# Mutating a minibinder against a Bifidobacterium mongoliense phosphohydrolase

Target phosphohydrolase: MTTPTDLIRMLERAAQDHARALASGDAPLYTSQSQPNEQNTPVPGAPTPALMPAHRAATGPTTFASLDTQDLPVVREYSAGGLIFDAHDRVALIARHSRSGHIEWCLPKGHIEKGETPQQTAVREVHEETGILGEVIDSIATIDYWFTGTNQRVHKLVHHFALRMISGELSVEGDPDHEAEDAIWVGFNELDSVLSYPNERKIAWLYARKTNRQA

Starting binder, 90 residues: SEAYERIMKKFIEYVREAIPILFRIEELFRNPTPDSEEEIEELLEELKEAKRGFLAALRFHGKDEEEREEYLEAVRRFDRIKERFLERLR

The predicted pose of the binder on its target:
Amino acid sequence: MTTPTDLIRMLERAAQDHARALASGDAPLYTSQSQPNEQNTPVPGAPTPALMPAHRAATGPTTFASLDTQDLPVVREYSAGGLIFDAHDRVALIARHSRSGHIEWCLPKGHIEKGETPQQTAVREVHEETGILGEVIDSIATIDYWFTGTNQRVHKLVHHFALRMISGELSVEGDPDHEAEDAIWVGFNELDSVLSYPNERKIAWLYARKTNRQA
Amino acid sequence: SEAYERIMKKFIEYVREAIPILFRIEELFRNPTPDSEEEIEELLEELKEAKRGFLAALRFHGKDEEEREEYLEAVRRFDRIKERFLERLR
């Protein structure tokens, strides 16, 4: 299988065969398993693989995790960033690799430094990570959430602003931490399909409602 | 075209992730439980997230316009396969 077209042709044929089996009342050849059943396995009598992707990881706190965190110190992390708009209603996004190696497209943001306001941080971080110098034109929302680490509980606050481009061209070379690996312009109405994080998709939605835009 | 092959690996991973989800949805339609409707909604969201993950990789690695469009067309065709699969269950 060397091209995406070849894979899709195979899948179209498999889907037609599956549909035909259903229409005739025969048992489908495919199951909810990710591997073929015994007919297609090289190991006769192998158990049916009941493998579901673990894509739906548990996301809520557990009772056990709550008990473990009763006495842990709280560390607070304050960050700022947001939606940096050009003259064509496009927003700059940055790419980075997660710890698991996945590509994630996200809003520019970073930690608030001593003596900075959140607005000053947003301007600085947007410029460092995207190459775009902007000015804050609105406050959208502050998102907070909690993590439980090994030795501490972390309360993370991210201030999100809307910014308007003053100057610059997209570049990730100005990021001293090298977190941003690429930057692109995305139409505001496409952000829901491009942003990797649900909370950032919510920021775009909130701003769309505030400004009577379509997100 | 090292990028082309890297993207192809990611596309295969996306397809391999999506197919079991589709068959799990089919199973829930055929053998309903009290929780089937909620599970189906969660599985549909997993399909969206898997597609977002592939498209994120495509945007990052797919700098050649012709190669990127080839994968986008494949995604559109896979979307039609998924849509027809789900329509038959209703």
């Amino acid at each position: 299988m060397t091209t995406p077209t070849d894979l899709i042709r195979m899948l179209e044929r498999a889907a037609q065969d599956h549909a035909r089996a259903l229409a005739s009342g025969d048992a489908p050849l495919y199951t909810s398993q990710s591997q073929p059943n015994e007919q297609n396995t090289p190991v006769p009598g192998a158990p049916t693989p009941a493998l579901m992707p673990a894509h739906r990881a548990a996301t809520g706190p557990t009772t056990f995790a709550s008990l473990d965190t009763q006495d842990l110190p709280v560390v607070r992390e304050y960050s700022a960033g947001g939606l940096i708009f050009d003259a064509h209603d496009r927003v700059a996004l940055i790419a980075r690799h997660s710890r698991s190696g996945h590509i994630e497209w996200c809003l520019p943001k970073g930690h608030i430094e001593k003596g900075e306001t959140p607005q000053q941080t947003a301007v600085r971080e947007v410029h460092e990570e995207t190459g775009i110098l902007g000015e804050v034109i609105d406050s959208i929302a502050t998102i907070d959430y909690w993590f439980t680490g090994t030795n501490q509980r972390v309360h993370k606050l991210v201030h999100h602003f809307a910014l308007r481009m003053i100057s610059g061209e997209l570049s990730v070379e100005g990021d001293p931490d090298h977190e941003a690996e690429d930057a692109i312009w995305v139409g505001f109405n496409e952000l829901d399909s491009v942003l990797s994080y649900p909370n950032e998709r919510k920021i775009a939605w909130l701003y769309a409602r505030k400004t009577n835009r379509q997100a | 075209s090292e990028a082309y092959e890297r993207i192809m690996k990611k596309f295969i991973e996306y397809v391999r992730e999506a197919i079991p989800i589709l068959f799990r949805i089919e199973e829930l339609f055929r053998n309903p439980t009290p929780d089937s409707e909620e599970e189906i909604e969660e599985l549909l969201e997993e399909l969206k997230e898997a597609k977002r993950g592939f498209l994120a990789a495509l945007r990052f690695h797919g700098k050649d316009e012709e190669e990127r469009e080839e994968y986008l067309e494949a995604v559109r065709r896979f979307d039609r396969i998924k849509e027809r699969f789900l329509e038959r269950l209703r």

The site spans two surfaces. Binder helices 1 and 3 lie along the target's N-terminal helix, including Pro4, Leu7, Ile8 and Leu11. Binder helix 2 meets the target's strands around Trp105 and its charged Asp192 and Arg201. All structures and binding effects here are computed, not measured.

Each variant adds binder mutations to the incumbent, the best design so far, and is compared with it.

## Around binder helix 2

Problem: What is the expected binding outcome of Ile21→Tyr with Arg52→Asn?

Solution: Diminished binding is expected, so the starting design stays. Binder Arg52 forms a salt bridge with target Asp192, hydrogen-bonds to its backbone and rests against target Arg201. The short, neutral Asn keeps none of this. Binder Tyr21 meets target Thr148 in a different binding orientation. Losing the salt bridge plausibly matters, but neither mutation is tested alone.

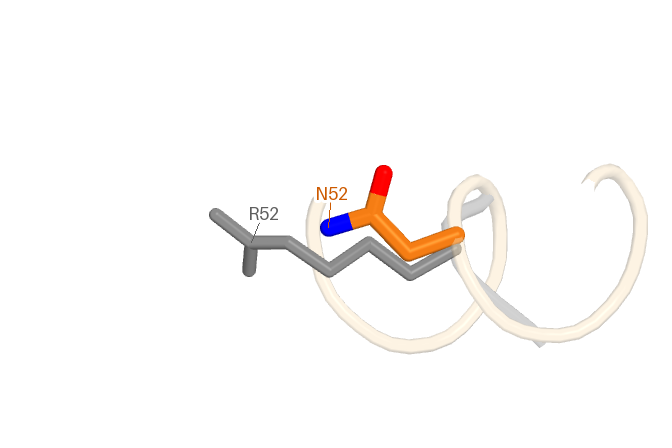
Arg52→Asn, with the old side chain gray and the new orange; target residues, blue elsewhere, are too distant to appear. Dashes in these pictures mark polar contacts in a single prediction; a bond that most other predictions lack is treated as absent in the text.

Problem: What happens to binding when the binder carries Glu39→Arg and Glu49→Arg?

Solution: Predicted binding deteriorates sharply, and both are dropped. Binder Glu39 has no lasting target contact, whereas Glu49 pairs with target Arg201. The variant cannot be placed reliably, but turning that attraction into repulsion is a likely cause.

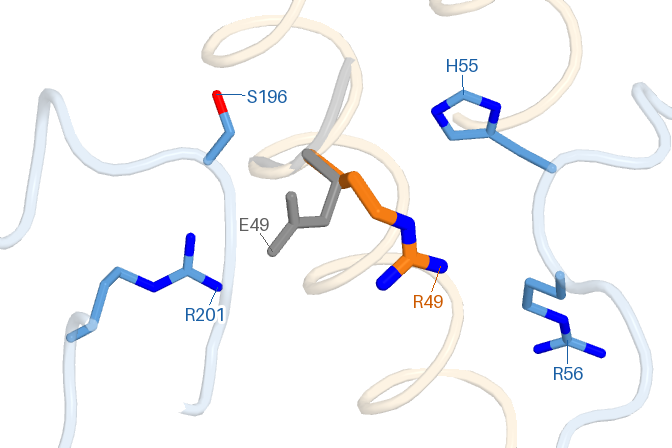
Glu49→Arg overlaid on the incumbent, with target Arg56, Ser196 and Arg201.

Problem: Rate Arg52→Tyr with Arg77→Met: helps, hurts, or neutral?

Solution: It hurts badly in the prediction and is discarded. Binder Arg52 and Arg77 form salt bridges with target Asp192 and Glu12, respectively, and no trustworthy arrangement emerges after their replacement. Each also sits near a target arginine, but the lost attraction may outweigh any relief from repulsion.

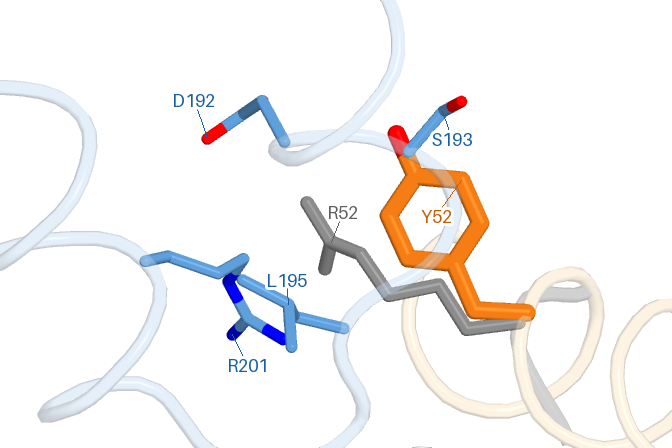
Arg52→Tyr overlaid on the incumbent, with target Asp192, Ser193 and Arg201.

Problem: What binding outcome is expected from Arg30→Trp with Phe60→Val?

Solution: Weaker binding is predicted, and the incumbent stands. Binder Phe60 nestles among target Ala95, His97, Ile103, Trp105, Glu181 and Asp182, while Val holds no steady contact, probably being too small for this pocket. The binder shifts, its Trp30 meets target Ile143, Asn199 and Ile203, and its Glu49 and Arg52 lose their salt bridges. Either mutation could drive the move.

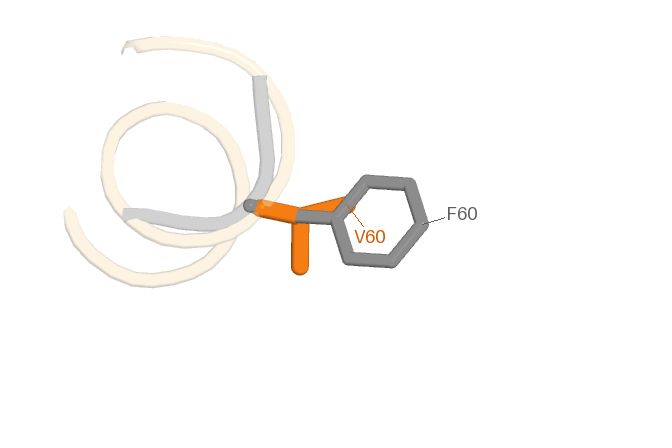
Phe60→Val, with no target residue near enough to draw.

## The target's N-terminal helix and strand face

Problem: How does binding respond to Ile19→Val with Leu55→Met?

Solution: Predicted binding improves, and this variant becomes the incumbent. Binder position 19, in helix 1, only grazes target Leu11 with either side chain. Position 55, in helix 2, has no stable target contact before or after. The contacts do not explain the gain.

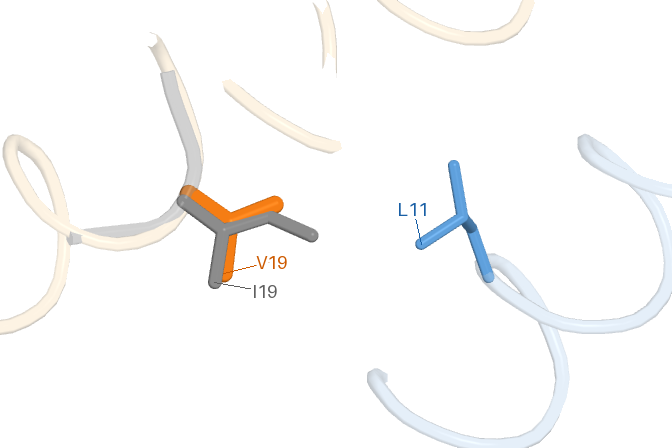
Ile19→Val with target Leu11.

Problem: Does Lys63→Asp with Ala74→Phe help, hurt, or make no difference?

Solution: It greatly hurts predicted binding and is set aside. Lys63, in a binder loop, pairs with target Asp182, and Ala74, in binder helix 3, sits against target Pro4. The variant's placement is uncertain, but Asp could repel the former partner and Phe could crowd a space suited to a methyl group.

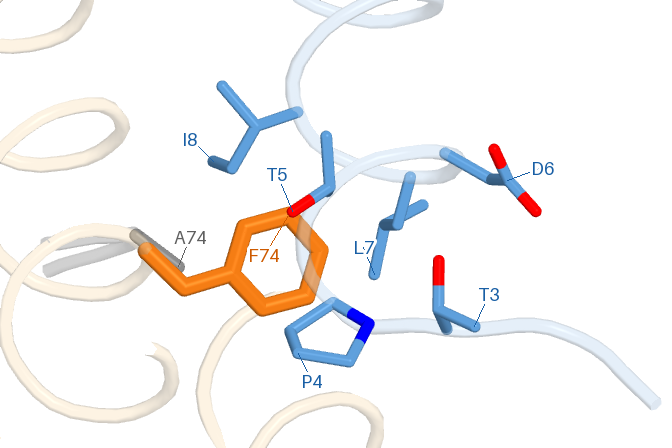
Ala74→Phe overlaid on the incumbent, with target Pro4, Thr5 and Ile8.

Problem: What is the expected binding outcome of Glu27→Ala with Arg59→Leu?

Solution: Improved binding is expected, and both mutations join the incumbent. Binder position 27 has no steady partner either way. Binder Leu59 keeps the arginine's contacts with target Trp105 and Val194 and adds target Ile184. A nonpolar side chain plausibly suits this greasy patch better than a charged one, though its effect is not isolated. Elsewhere, binder Lys51 reaches target Ser193, and binder Phe60 leaves target Glu181.

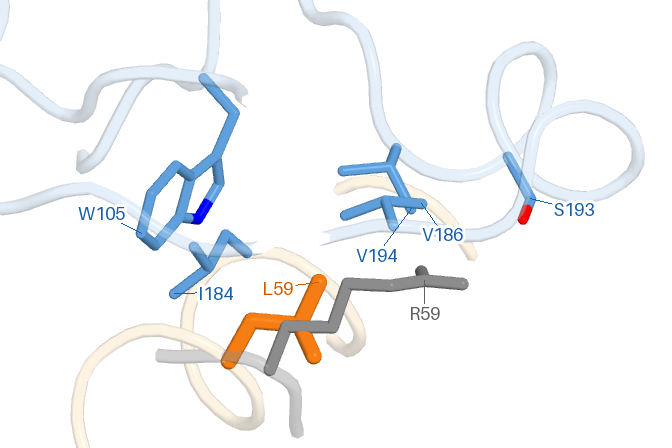
Arg59→Leu with target Trp105, Ile184 and Val194.

Problem: What happens to binding with Pro20→Ala and Arg88→Leu?

Solution: Modelled binding falls steeply, so neither is kept. Binder position 20 stays off the target, position 88 lies against target Ala19 before and after, and binder Arg30 gains contact with target Tyr30. Nothing here accounts for so large a loss.

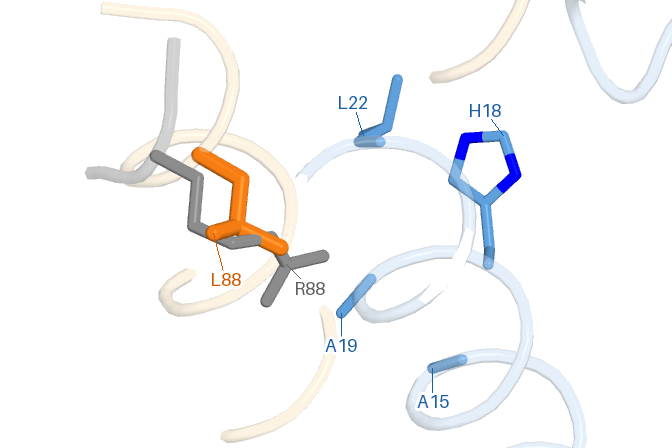
Arg88→Leu with target His18, Ala19 and Leu22.

Problem: Rate Glu39→Lys with Leu72→Lys: helps, hurts, or neutral?

Solution: It helps predicted binding, and both are carried forward. Binder position 39 remains without a target partner. Leu72, in helix 3, also lacks one, but Lys72 forms a salt bridge with target Glu190. That pairing may explain the gain, despite binder Met8 losing touch with target Thr2, although Lys39 could contribute too.

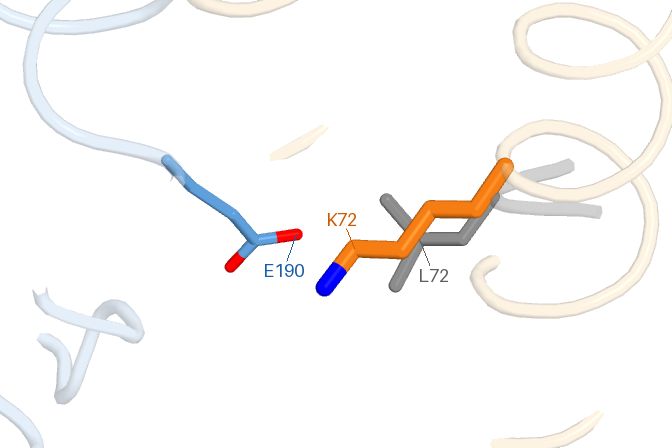
Leu72→Lys with target Glu190.

## Along the target from Pro4 to Leu22

Problem: What binding outcome is expected from Arg30→Phe with Arg88→Leu?

Solution: Much weaker binding is predicted, and the incumbent stays. Binder Arg30 brushes target Leu22 and binder Arg88 rests on target Ala19, but the variant has no dependable placement to compare. Leu88 again accompanies a large loss, which casts suspicion on it without proving the case.

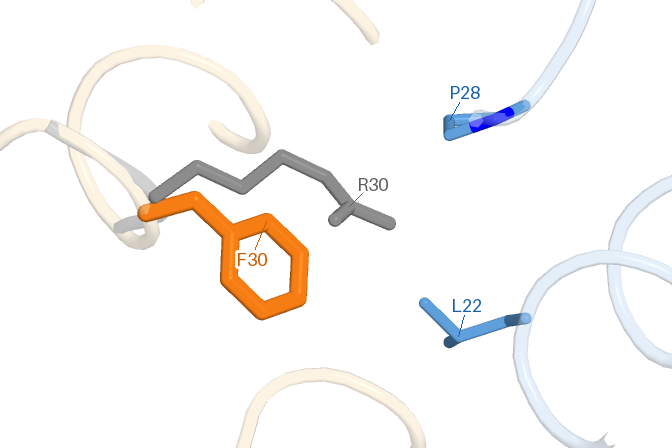
Arg30→Phe overlaid on the incumbent, with target Leu22 and Pro28.

Problem: What happens to binding when the binder carries Ile12→Thr and Tyr71→Phe?

Solution: Predicted binding stays about level, and the pair is not adopted. Binder position 12 still skims target Leu7, and binder Phe71 covers target Pro4 as Tyr does. The ring appears sufficient there without its hydroxyl.

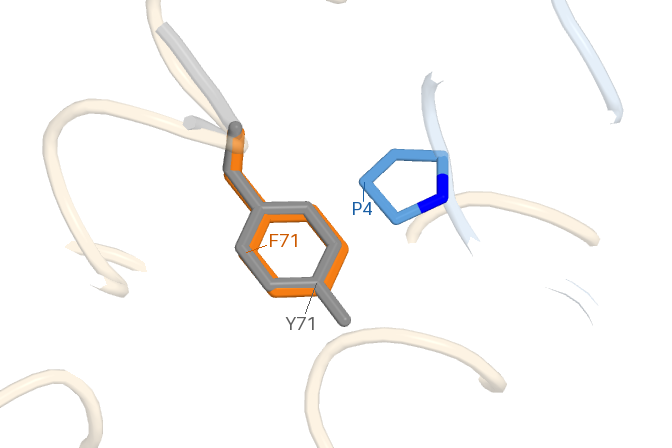
Tyr71→Phe with target Pro4.

Problem: Is Arg30→Phe with Phe78→Leu helpful, harmful, or neutral?

Solution: It is roughly neutral in the prediction, leaving the incumbent in place. Binder Phe30, like Arg, only brushes target Leu22. Binder Leu78 keeps contact with target Ile8 but loses target Leu11, while binder Glu5 and Arg24 pick up target Met1 and Gln35. A somewhat smaller hydrophobe seems acceptable at 78, and tolerance of Phe30 points further toward Leu88 as the earlier liability.

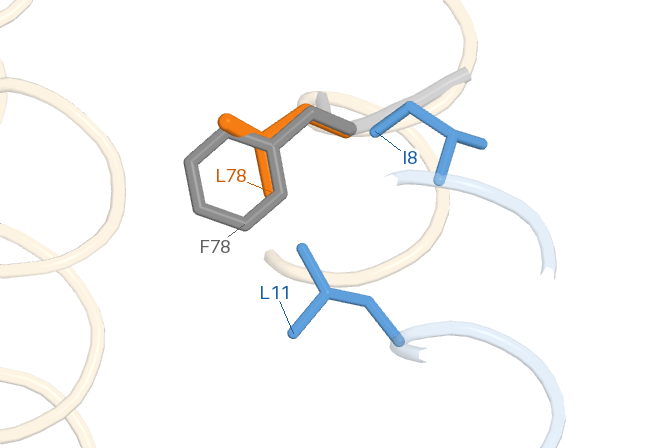
Phe78→Leu with target Ile8 and Leu11.

Problem: What is the expected binding outcome of Phe11→Tyr with Phe78→Ala?

Solution: Greatly diminished binding is expected, and both are rejected. Binder Phe11 covers target Pro4, Leu7 and Ile8, of which Tyr retains only Leu7. Binder Ala78 scarcely reaches target Ile8 and Leu11. Contacts also rearrange elsewhere: binder Tyr4 engages the target's N-terminus, and binder Lys63 loses its salt bridge. Adding a hydroxyl and removing a ring may together spoil the nonpolar fit around this helix.

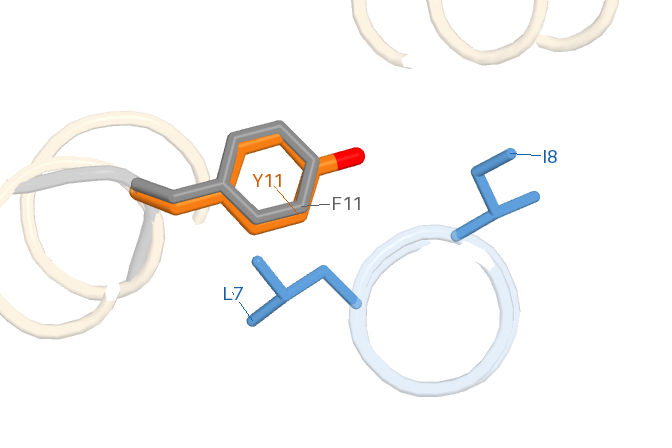
Phe11→Tyr with target Leu7 and Ile8.

Problem: How does binding respond to Arg16→Tyr with Glu17→Gly?

Solution: Computed binding deteriorates, so the incumbent holds. Binder Tyr16 gains only glancing contact with target Met1 and Leu7, and Gly17 gives up the glutamate's light touch on target Val43 and Pro44. Binder Met8 also loses target Leu7. Flexible glycine may loosen helix 1, though Tyr16 could share the blame.

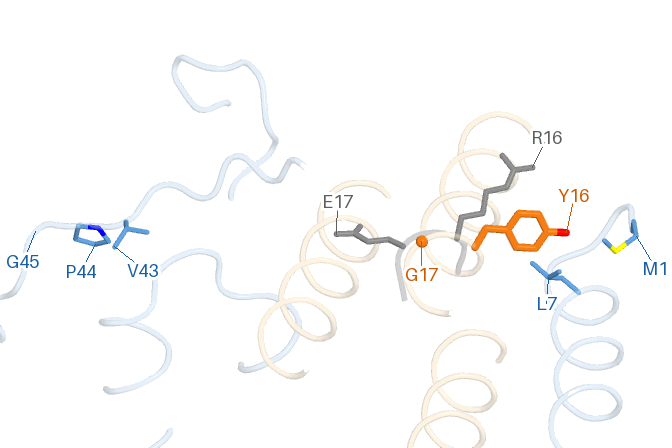
Arg16→Tyr and Glu17→Gly with target Met1, Leu7, Val43 and Pro44.

## The polar contacts and aromatic pockets

Problem: Rate Glu49→Pro with Arg52→Gln: helps, hurts, or neutral?

Solution: It severely hurts predicted binding and is dropped. The mutations remove the charges that pair with target Arg201 and Asp192, and proline may also distort binder helix 2. No reliable complex emerges, but the result fits the earlier losses involving these positions.

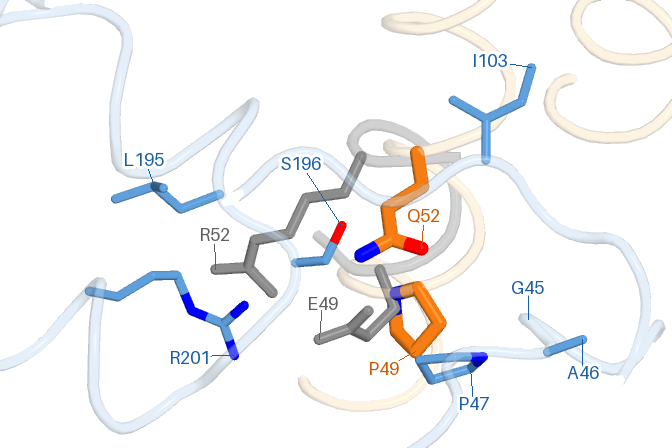
Glu49→Pro and Arg52→Gln overlaid on the incumbent, with target Ile103, Leu195 and Arg201.

Problem: What binding outcome is expected from Glu17→Val with Arg88→Glu?

Solution: Far weaker binding is expected, and neither is retained. The binder shifts, its position 17 trades faint contact with target Val43 and Pro44 for Thr41 and Pro42, and its Glu88 hardly reaches target Ala19. Arginine's length or charge may matter at 88, since variants with Leu and Glu both fare badly. However, both variants that alter Glu17 also lose ground.

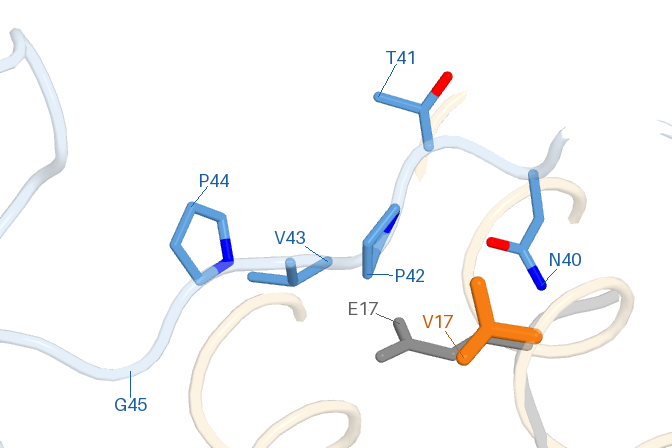
Glu17→Val with target Thr41, Pro42, Val43 and Pro44.

Problem: What happens to binding with Phe11→Ile and Lys63→Asn?

Solution: Predicted binding drops sharply, and the incumbent remains. The binder docks differently, with neither new residue steadily touching the target. Ile may fail to replace the broad ring over target Pro4, Leu7 and Ile8, and neutral Asn cannot form a salt bridge with target Asp182. Their shares of the loss cannot be separated.

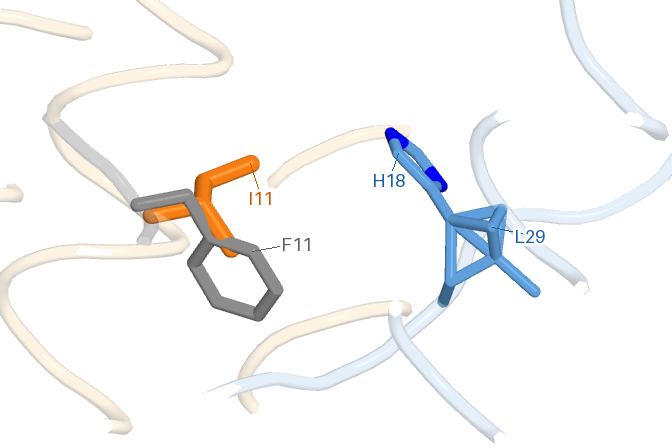
Phe11→Ile with target His18 and Leu29.

Problem: Does Arg30→Pro with Phe60→Tyr help, hurt, or make no difference?

Solution: It hurts modelled binding greatly and is not kept. Binder Tyr60 stays against target Ala95, His97, Ile103 and Trp105, exchanging contact with target Asp182 for a hydrogen bond to Glu181. Binder Pro30 loses a marginal touch on target Leu22. These modest changes leave the loss unclear: proline may disturb helix 1, or the hydrogen bond may not repay the cost of stripping water from the hydroxyl.

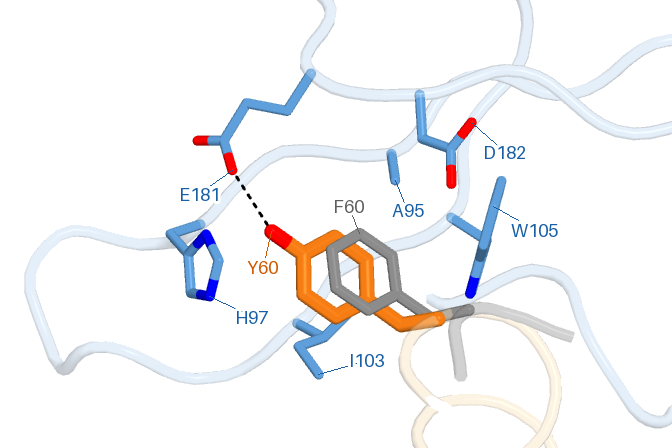
Phe60→Tyr with target His97, Trp105, Glu181 and Asp182.

## The whole interface

The best design carries Ile19→Val, Glu27→Ala, Glu39→Lys, Leu55→Met, Arg59→Leu and Leu72→Lys. It is predicted to bind far better than the start, with a confidently modelled interface in which binder Met55 now rests on target Val194.

Final binder: SEAYERIMKKFIEYVREAVPILFRIEALFRNPTPDSEEKIEELLEELKEAKRGFMAALLFHGKDEEEREEYKEAVRRFDRIKERFLERLR

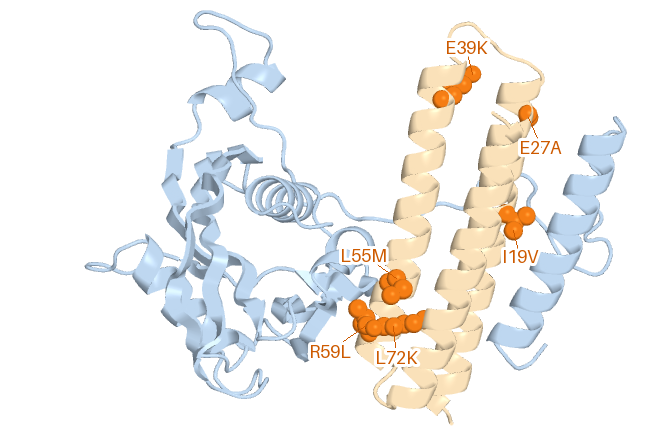
The final complex, with the target pale blue, the binder pale orange and the side chains that differ from the start as orange spheres.

Because the mutations come in pairs, preferences at single positions are inferences. Against the target's N-terminal helix, the predictions favor a nonpolar binder face: Phe11, Phe or Leu at 78, an aromatic ring at 71 and a small residue at 74. Around target Trp105, they favor binder Leu59 and Phe60.

They also favor complementary charges: binder Glu49, Arg52, Lys63 and Lys72 opposite target Arg201, Asp192, Asp182 and Glu190, respectively. Binder Arg88 appears worth keeping, although its contacts do not show why. The predictions argue against removing or reversing those charges, greatly shrinking the central hydrophobes, adding hydroxyls to binder Phe11 or Phe60, and introducing new glycine or proline into the helices.